# Minibinder variants against PTS ascorbate transporter subunit IIB

The target is PTS ascorbate transporter subunit IIB from Agrococcus.

Target sequence: MRIVTVCGAGVGTSAILATTVRRALARLDVEAEVAASSTDDVARDAADAQLVLTTPEWFTRVRAEAGTAHVAVVDRIMDLEAVTSVLEREL

Starting binder sequence: SSSSFSAEEAEEYVEMYEEYSSIIKKMEEERKNNGSVSDAEYRAALRAFEEFLEEYLRKMAEQ

Structure prediction before any mutation:
């Protein structure tokens, strides 16, 4: 399973969200590859992903470019409890 | 919720603080050195970090 995070034009904030996602996956005891991407690279990086996580600001752009991946939104990129809840629903 | 704050939760928050701080420091360097991180992206990361710290301090104060 491959999960991609996108929440900016660069990979900085996406890397922050990827860190939160990795901790959430550990809480759920789920094995997945997590990769941080950007709005410019999401079409490439999410081509073989099952799930893309993004934020409300970037959702419309990310959904348009994520291909067949399921796209879900998190409100706060450092909110471990909220990200865990999103993953519980989407996985 | 006004749930309590355990030693394990405190340890987890400290580890998260260290990880997020490291990423933010790298973002600051990249913003200054080559512009691969915009001012807006860096400020968004700082705002998120402030929210993280406020939640941690709120949990401590409620116990």
């Amino acid at each position: 399973m491959r999960i991609v995070t996108v929440c900016g034009a660069g990979v900085g904030t996406s890397a922050i969200l990827a860190t939160t996602v990795r901790r959430a996956l550990a809480r759920l005891d789920v094995e997945a590859e997590v990769a941080a991407s950007s709005t410019d690279d999401v079409a490439r990086d999410a081509a073989d992903a099952q799930l893309v996580l993004t934020t409300p600001e970037w959702f419309t752009r990310v959904r348009a470019e994520a291909g067949t991946a399921h796209v879900a939104v998190v409100d706060r990129i450092m909110d471990l409890e909220a990200v865990t809840s999103v993953l519980e629903r989407e996985l | 919720s006004s749930s309590s704050f355990s030693a394990e939760e405190a340890e987890e928050y400290v580890e998260m603080y260290e990880e997020y701080s490291s990423i933010i420091k790298k973002m600051e360097e990249e913003r200054k050195n080559n512009g691969s991180v915009s001012d807006a992206e860096y400020r968004a990361a700082l705002r998120a970090f402030e929210e993280f710290l406020e939640e941690y301090l709120r949990k401590m104060a409620e116990q």

Every structure and binding change described here is a computational prediction, with no laboratory measurement behind it.

## 1. M16->L

M16->L gives a better predicted binder and becomes the parent. In the binder's first helix, leucine lies against target R23 and L80, just as methionine does. Nearby, binder E12 gains contact with R23, and binder E9 pairs with target R27 while also approaching the like-charged E81. The less flexible leucine may fill the same space in a way that seats this stretch of helix better.

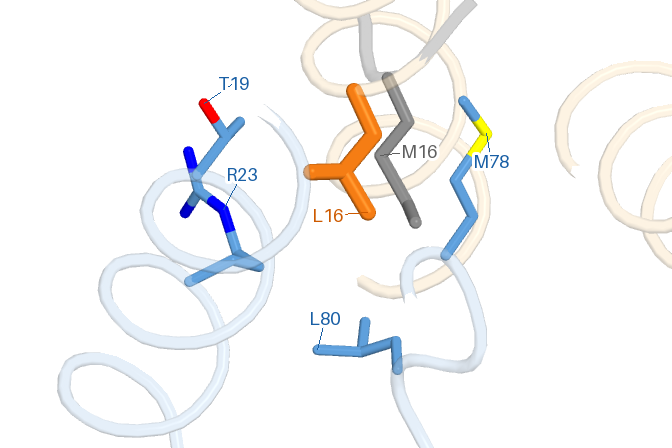
M16->L beside target T19, R23, M78 and L80, with the old side chain gray, the new one orange and target residues blue. The close-ups each come from a single predicted structure, whose polar contacts are dashed; the text counts only contacts that most of the models share.

## 2. Y20->Q

Y20->Q scores far below the parent. The first-helix tyrosine rests on target I16, T19 and M78 and hydrogen-bonds to T20. With glutamine, the binder has no reliable modelled placement, so new contacts cannot be described. Glutamine can form hydrogen bonds, which suggests that the ring's broad nonpolar surface is what it fails to replace.

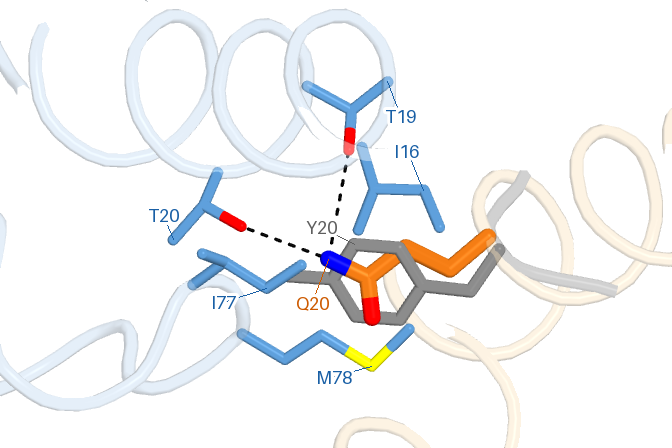
Y20->Q with target I16, T19, T20, I77 and M78.

## 3. E12->P

E12->P is predicted to be damaging. The first-helix glutamate lies along target R23, R27 and L80 and forms a salt bridge with R27, whereas proline only grazes L80. Binder E9 also loses its bridge to R27, though binder L16 picks up target T19. Lost charge pairing and proline's tendency to distort helices could both contribute.

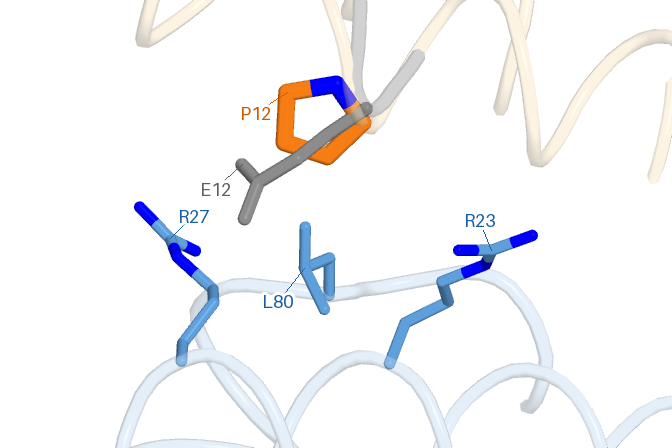
E12->P with target R23, R27 and L80.

## 4. F5->L + Y13->H

F5->L + Y13->H is a poorer predicted binder than the parent. Loop position 5 has no lasting target contact with either side chain. In the first helix, Y13 brushes target R27, L80 and E81, and the shorter histidine loses these contacts. Binder E9 no longer bridges to R27, and binder E12 stops resting against it. Position 13 is the likelier cause, but this pair cannot establish that.

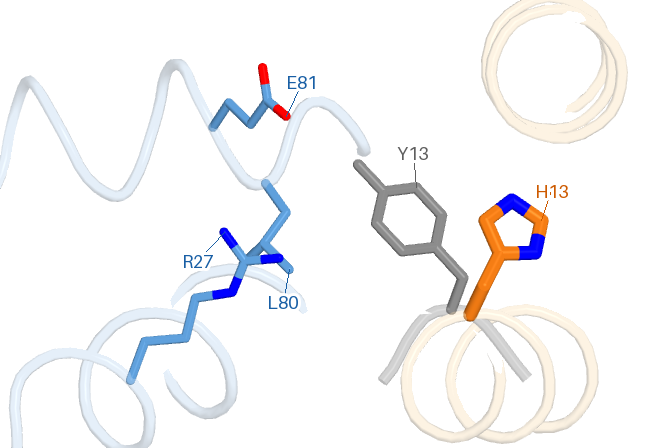
Y13->H with target R27, L80 and E81.

## 5. F49->L + K59->R

F49->L + K59->R scores above the parent and replaces it. Both mutations are in the second helix. Leucine keeps phenylalanine's contact with target M78. K59 only skims target E81 in the outgoing parent, while arginine forms a salt bridge with it. Binder Y13 gains a hydrogen bond to E81 too, and binder E41 loses contact with target G10. Arginine's long reach and broad charged group offer a plausible explanation, although neither mutation is tested alone here.

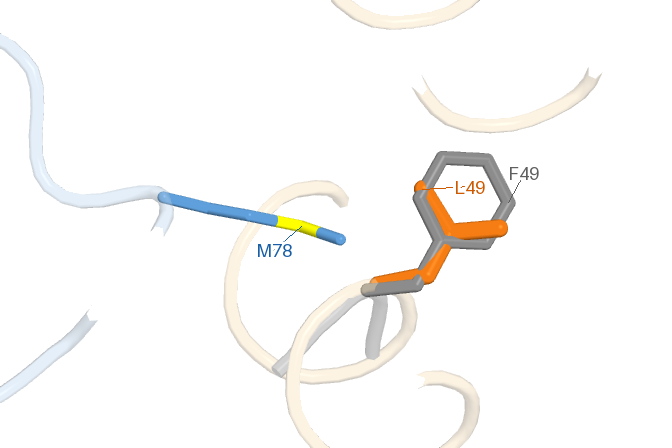
F49->L with target M78.

## 6. E19->Q + E41->F

E19->Q + E41->F is predicted to be damaging. In the first helix, glutamine stays against target T19 but lacks the charge for E19's salt bridge to R23. In the second, E41 hydrogen-bonds to the backbone of target G12 and T13 and to the T13 side chain. Phenylalanine cannot make these bonds and lies against target G8, A9 and W58 instead. The new packing apparently fails to repay the polar losses, whose separate costs are unknown.

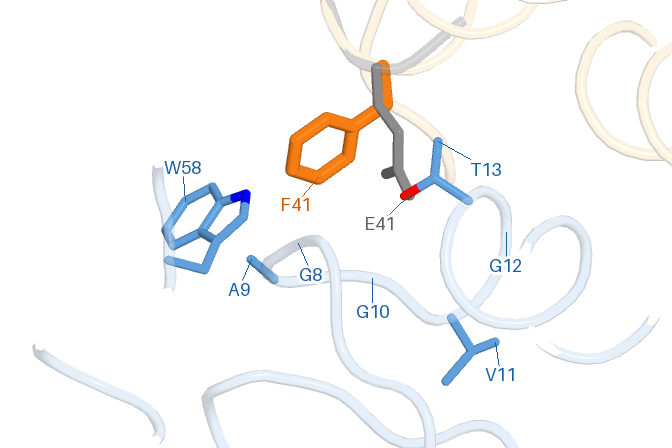
E41->F with target G8 through T13 and W58.

## 7. K26->R

K26->R scores level with the parent, which is retained. Neither side chain at this first-helix position holds a target contact, and the charge stays positive.

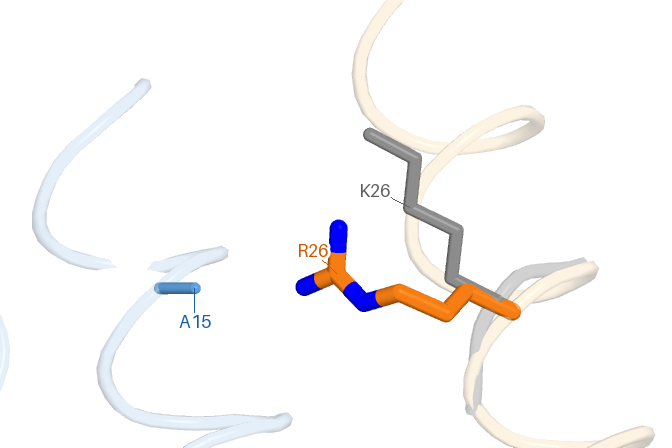
K26->R with target A15.

## 8. R43->L

R43->L is predicted to be tolerated, but is not carried forward. This second-helix position stays clear of the target whether charged or nonpolar. Binder E41 regains contact with target G10, to no evident benefit.

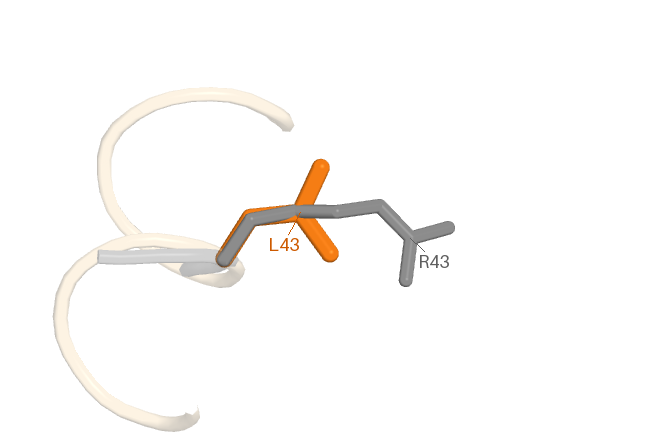
R43->L, with no target residue near enough to draw.

## 9. Y13->H + I24->V

Y13->H + I24->V scores below the parent. Histidine loses tyrosine's hydrogen bond to target E81. Further along the first helix, I24 lightly touches target I16 and M78, and the smaller valine reaches only I16. Binder E12 and L16 also lose their packing against target R27 and L80, respectively. Either mutation could contribute to the drop.

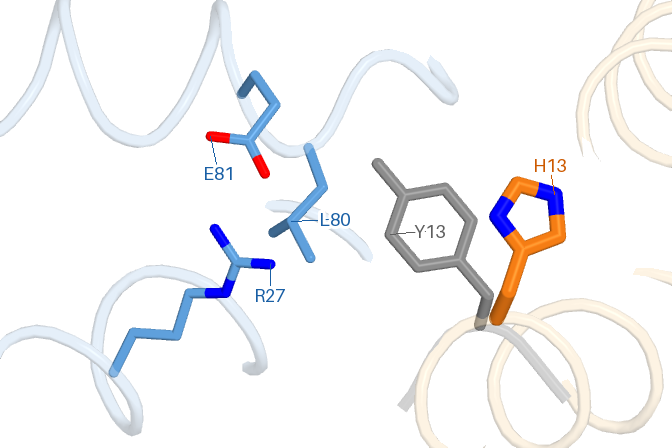
Y13->H from this pair, with target R27, L80 and E81.

## 10. E30->G + N33->Q

E30->G + N33->Q leaves predicted binding about the same, and the parent stays. Neither first-helix position engages the target before or after, which probably explains why even a helix-weakening glycine passes.

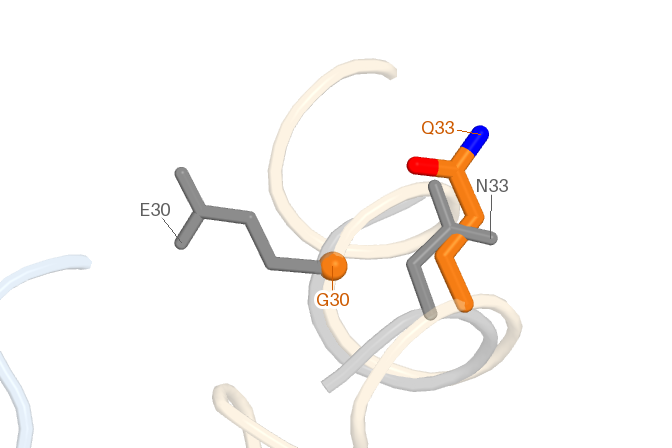
E30->G and N33->Q, with no target residue in drawing range.

## 11. R59->N

R59->N makes a poorer predicted binder. The short, neutral asparagine loses the salt bridge to target E81, and binder Y13's hydrogen bond to E81 goes with it. A new bridge from binder E55 to target R76 does not make up the difference. This single mutation supports a role for arginine at 59, perhaps partly in positioning E81 for the tyrosine.

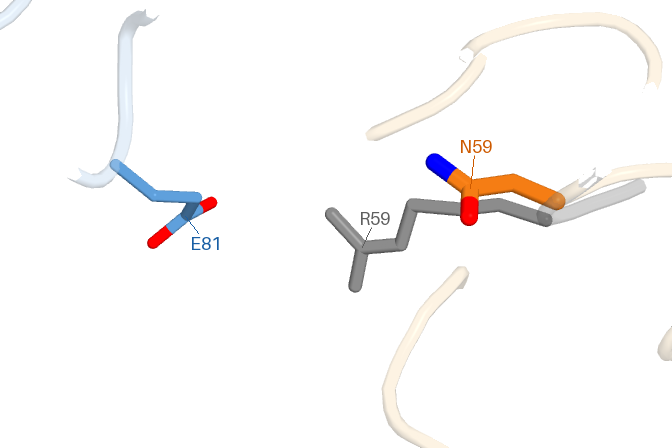
R59->N with target E81.

## 12. E30->G + Q63->N

E30->G + Q63->N is predicted to be tolerated and is not adopted. Position 30 and the binder's last residue both remain out of steady contact with the target. The contact between binder E41 and target G10 returns, again without an apparent gain.

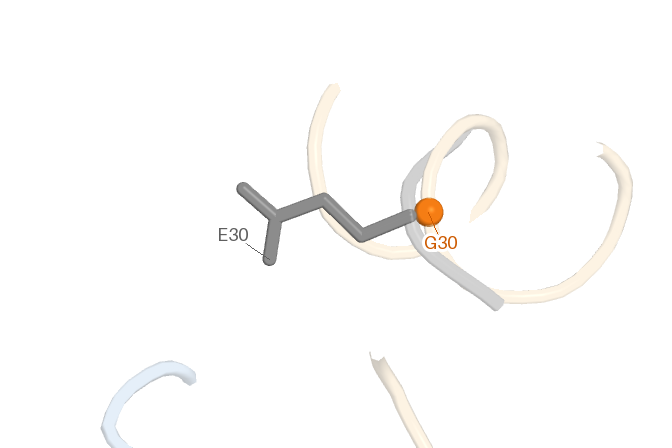
E30->G, with no target residue close enough to show.

## 13. Y13->H

Y13->H alone scores below the parent. The hydrogen bond to target E81 disappears, as does the packing of binder E12 on target R27 and binder L16 on target L80. Binder E41 gains target G10 but loses a hydrogen bond to T13. Histidine is therefore enough to lower predicted binding, and may account for both earlier pairs containing it. Since variant 4 starts from a parent without the E81 hydrogen bond, tyrosine's bulk probably also helps by supporting its neighbours.

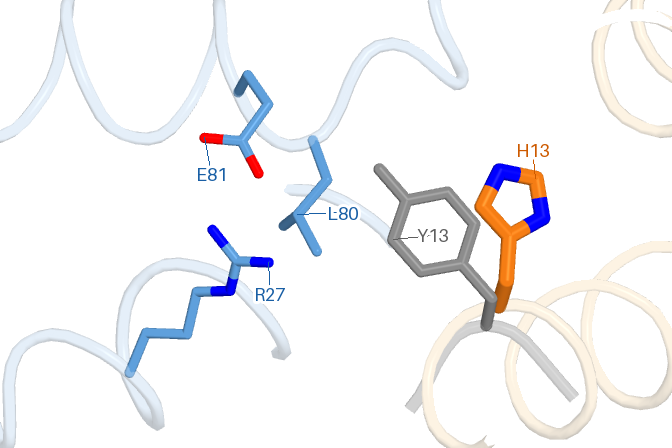
Y13->H as a single mutation, with target R27, L80 and E81.

## 14. E9->M + E15->V

E9->M + E15->V is a poorer predicted binder. Methionine removes a negative charge near target E81 but makes only glancing contact with R27 and E81. Valine, also in the first helix, trades E15's salt bridge to target R23 for a faint touch. Binder Y13 loses its bond to E81 as well. Any relief from repulsion seems outweighed by these losses, and valine's low helix preference may add to the cost.

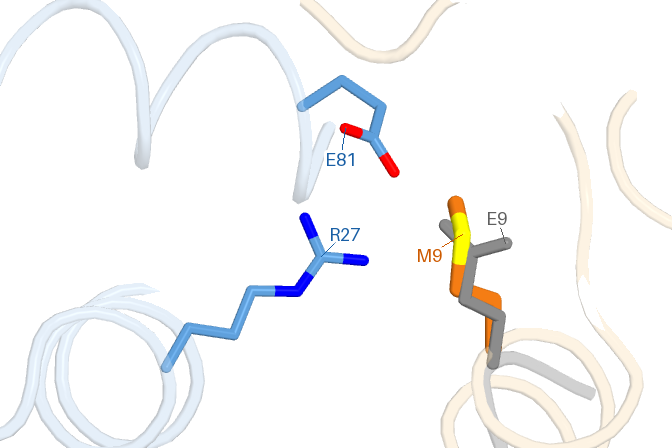
E9->M with target R27 and E81.

## 15. E12->R + L49->N

E12->R + L49->N scores far below the parent. Arginine gives up E12's salt bridge to target R27 and its packing on R27 and L80, and hardly meets R23. Asparagine still contacts target M78, but puts a polar group against a nonpolar one. Binder Y13 loses its bond to target E81, and binder L16 leaves target L80. A positive charge beside two target arginines is a likely problem, though the asparagine may share responsibility.

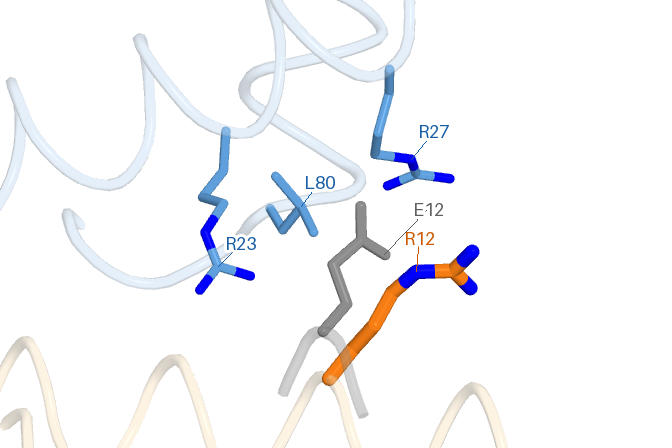
E12->R with target R23, R27 and L80.

## 16. L49->A

L49->A is predicted to be tolerated, and the parent keeps its leucine. Even alanine contacts target M78, so a large side chain seems unnecessary here, perhaps because binder Y20, A48 and F52 also cover that methionine.

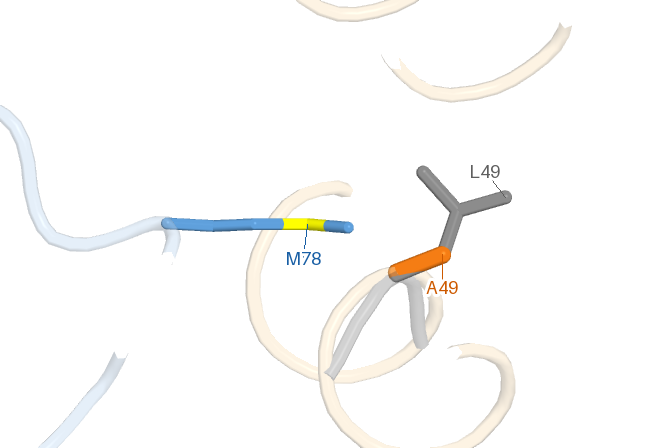
L49->A with target M78.

## 17. R31->Y + E62->A

R31->Y + E62->A scores about the same as the parent and is not kept. These positions, late in the first and second helices, have no persistent target contacts in either form. Binder E41 again picks up target G10.

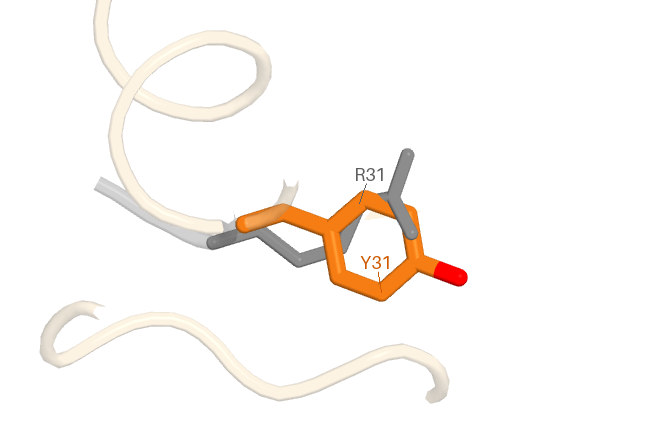
R31->Y, with no target residue nearby to draw.

## The final design

The best design is variant 5, carrying M16->L + F49->L + K59->R. It is a far better predicted binder than the starting design, and its interface is modelled with confidence.

Final binder sequence: SSSSFSAEEAEEYVELYEEYSSIIKKMEEERKNNGSVSDAEYRAALRALEEFLEEYLRRMAEQ

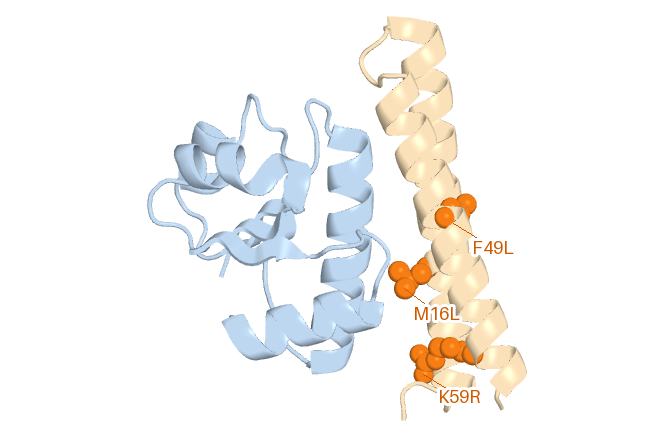
The final complex, with the target pale blue, the binder pale orange and side chains that differ from the start as orange spheres.

## What this target wants

The predictions favor nonpolar packing around target I16, M78 and L80, bordered by matched charges. In the binder, tyrosine at 20 appears central, combining a broad ring with a hydrogen bond to target T20, and leucine is preferred to methionine at 16. Binder A48, L49 and F52 cover target M78, with alanine also sufficient at 49. Binder I23 and M27 extend the packing to target A15, I16 and G12, but like A48 and F52 they are untested.

Target R23 and R27 are met by binder glutamates at 12, 15 and 19, and target E81 by arginine at 59 and tyrosine at 13. Binder E41 accepts hydrogen bonds from target G12 and T13. The evidence for 15, 19 and 41 comes only from paired mutations.

The predictions argue against glutamine at 20, proline at 12, histidine at 13 and asparagine at 59, and more tentatively against a positive charge facing the target's arginines. The mutations tried at binder positions 26, 30, 31, 33, 43, 62 and 63, all without steady target contact, make little predicted difference.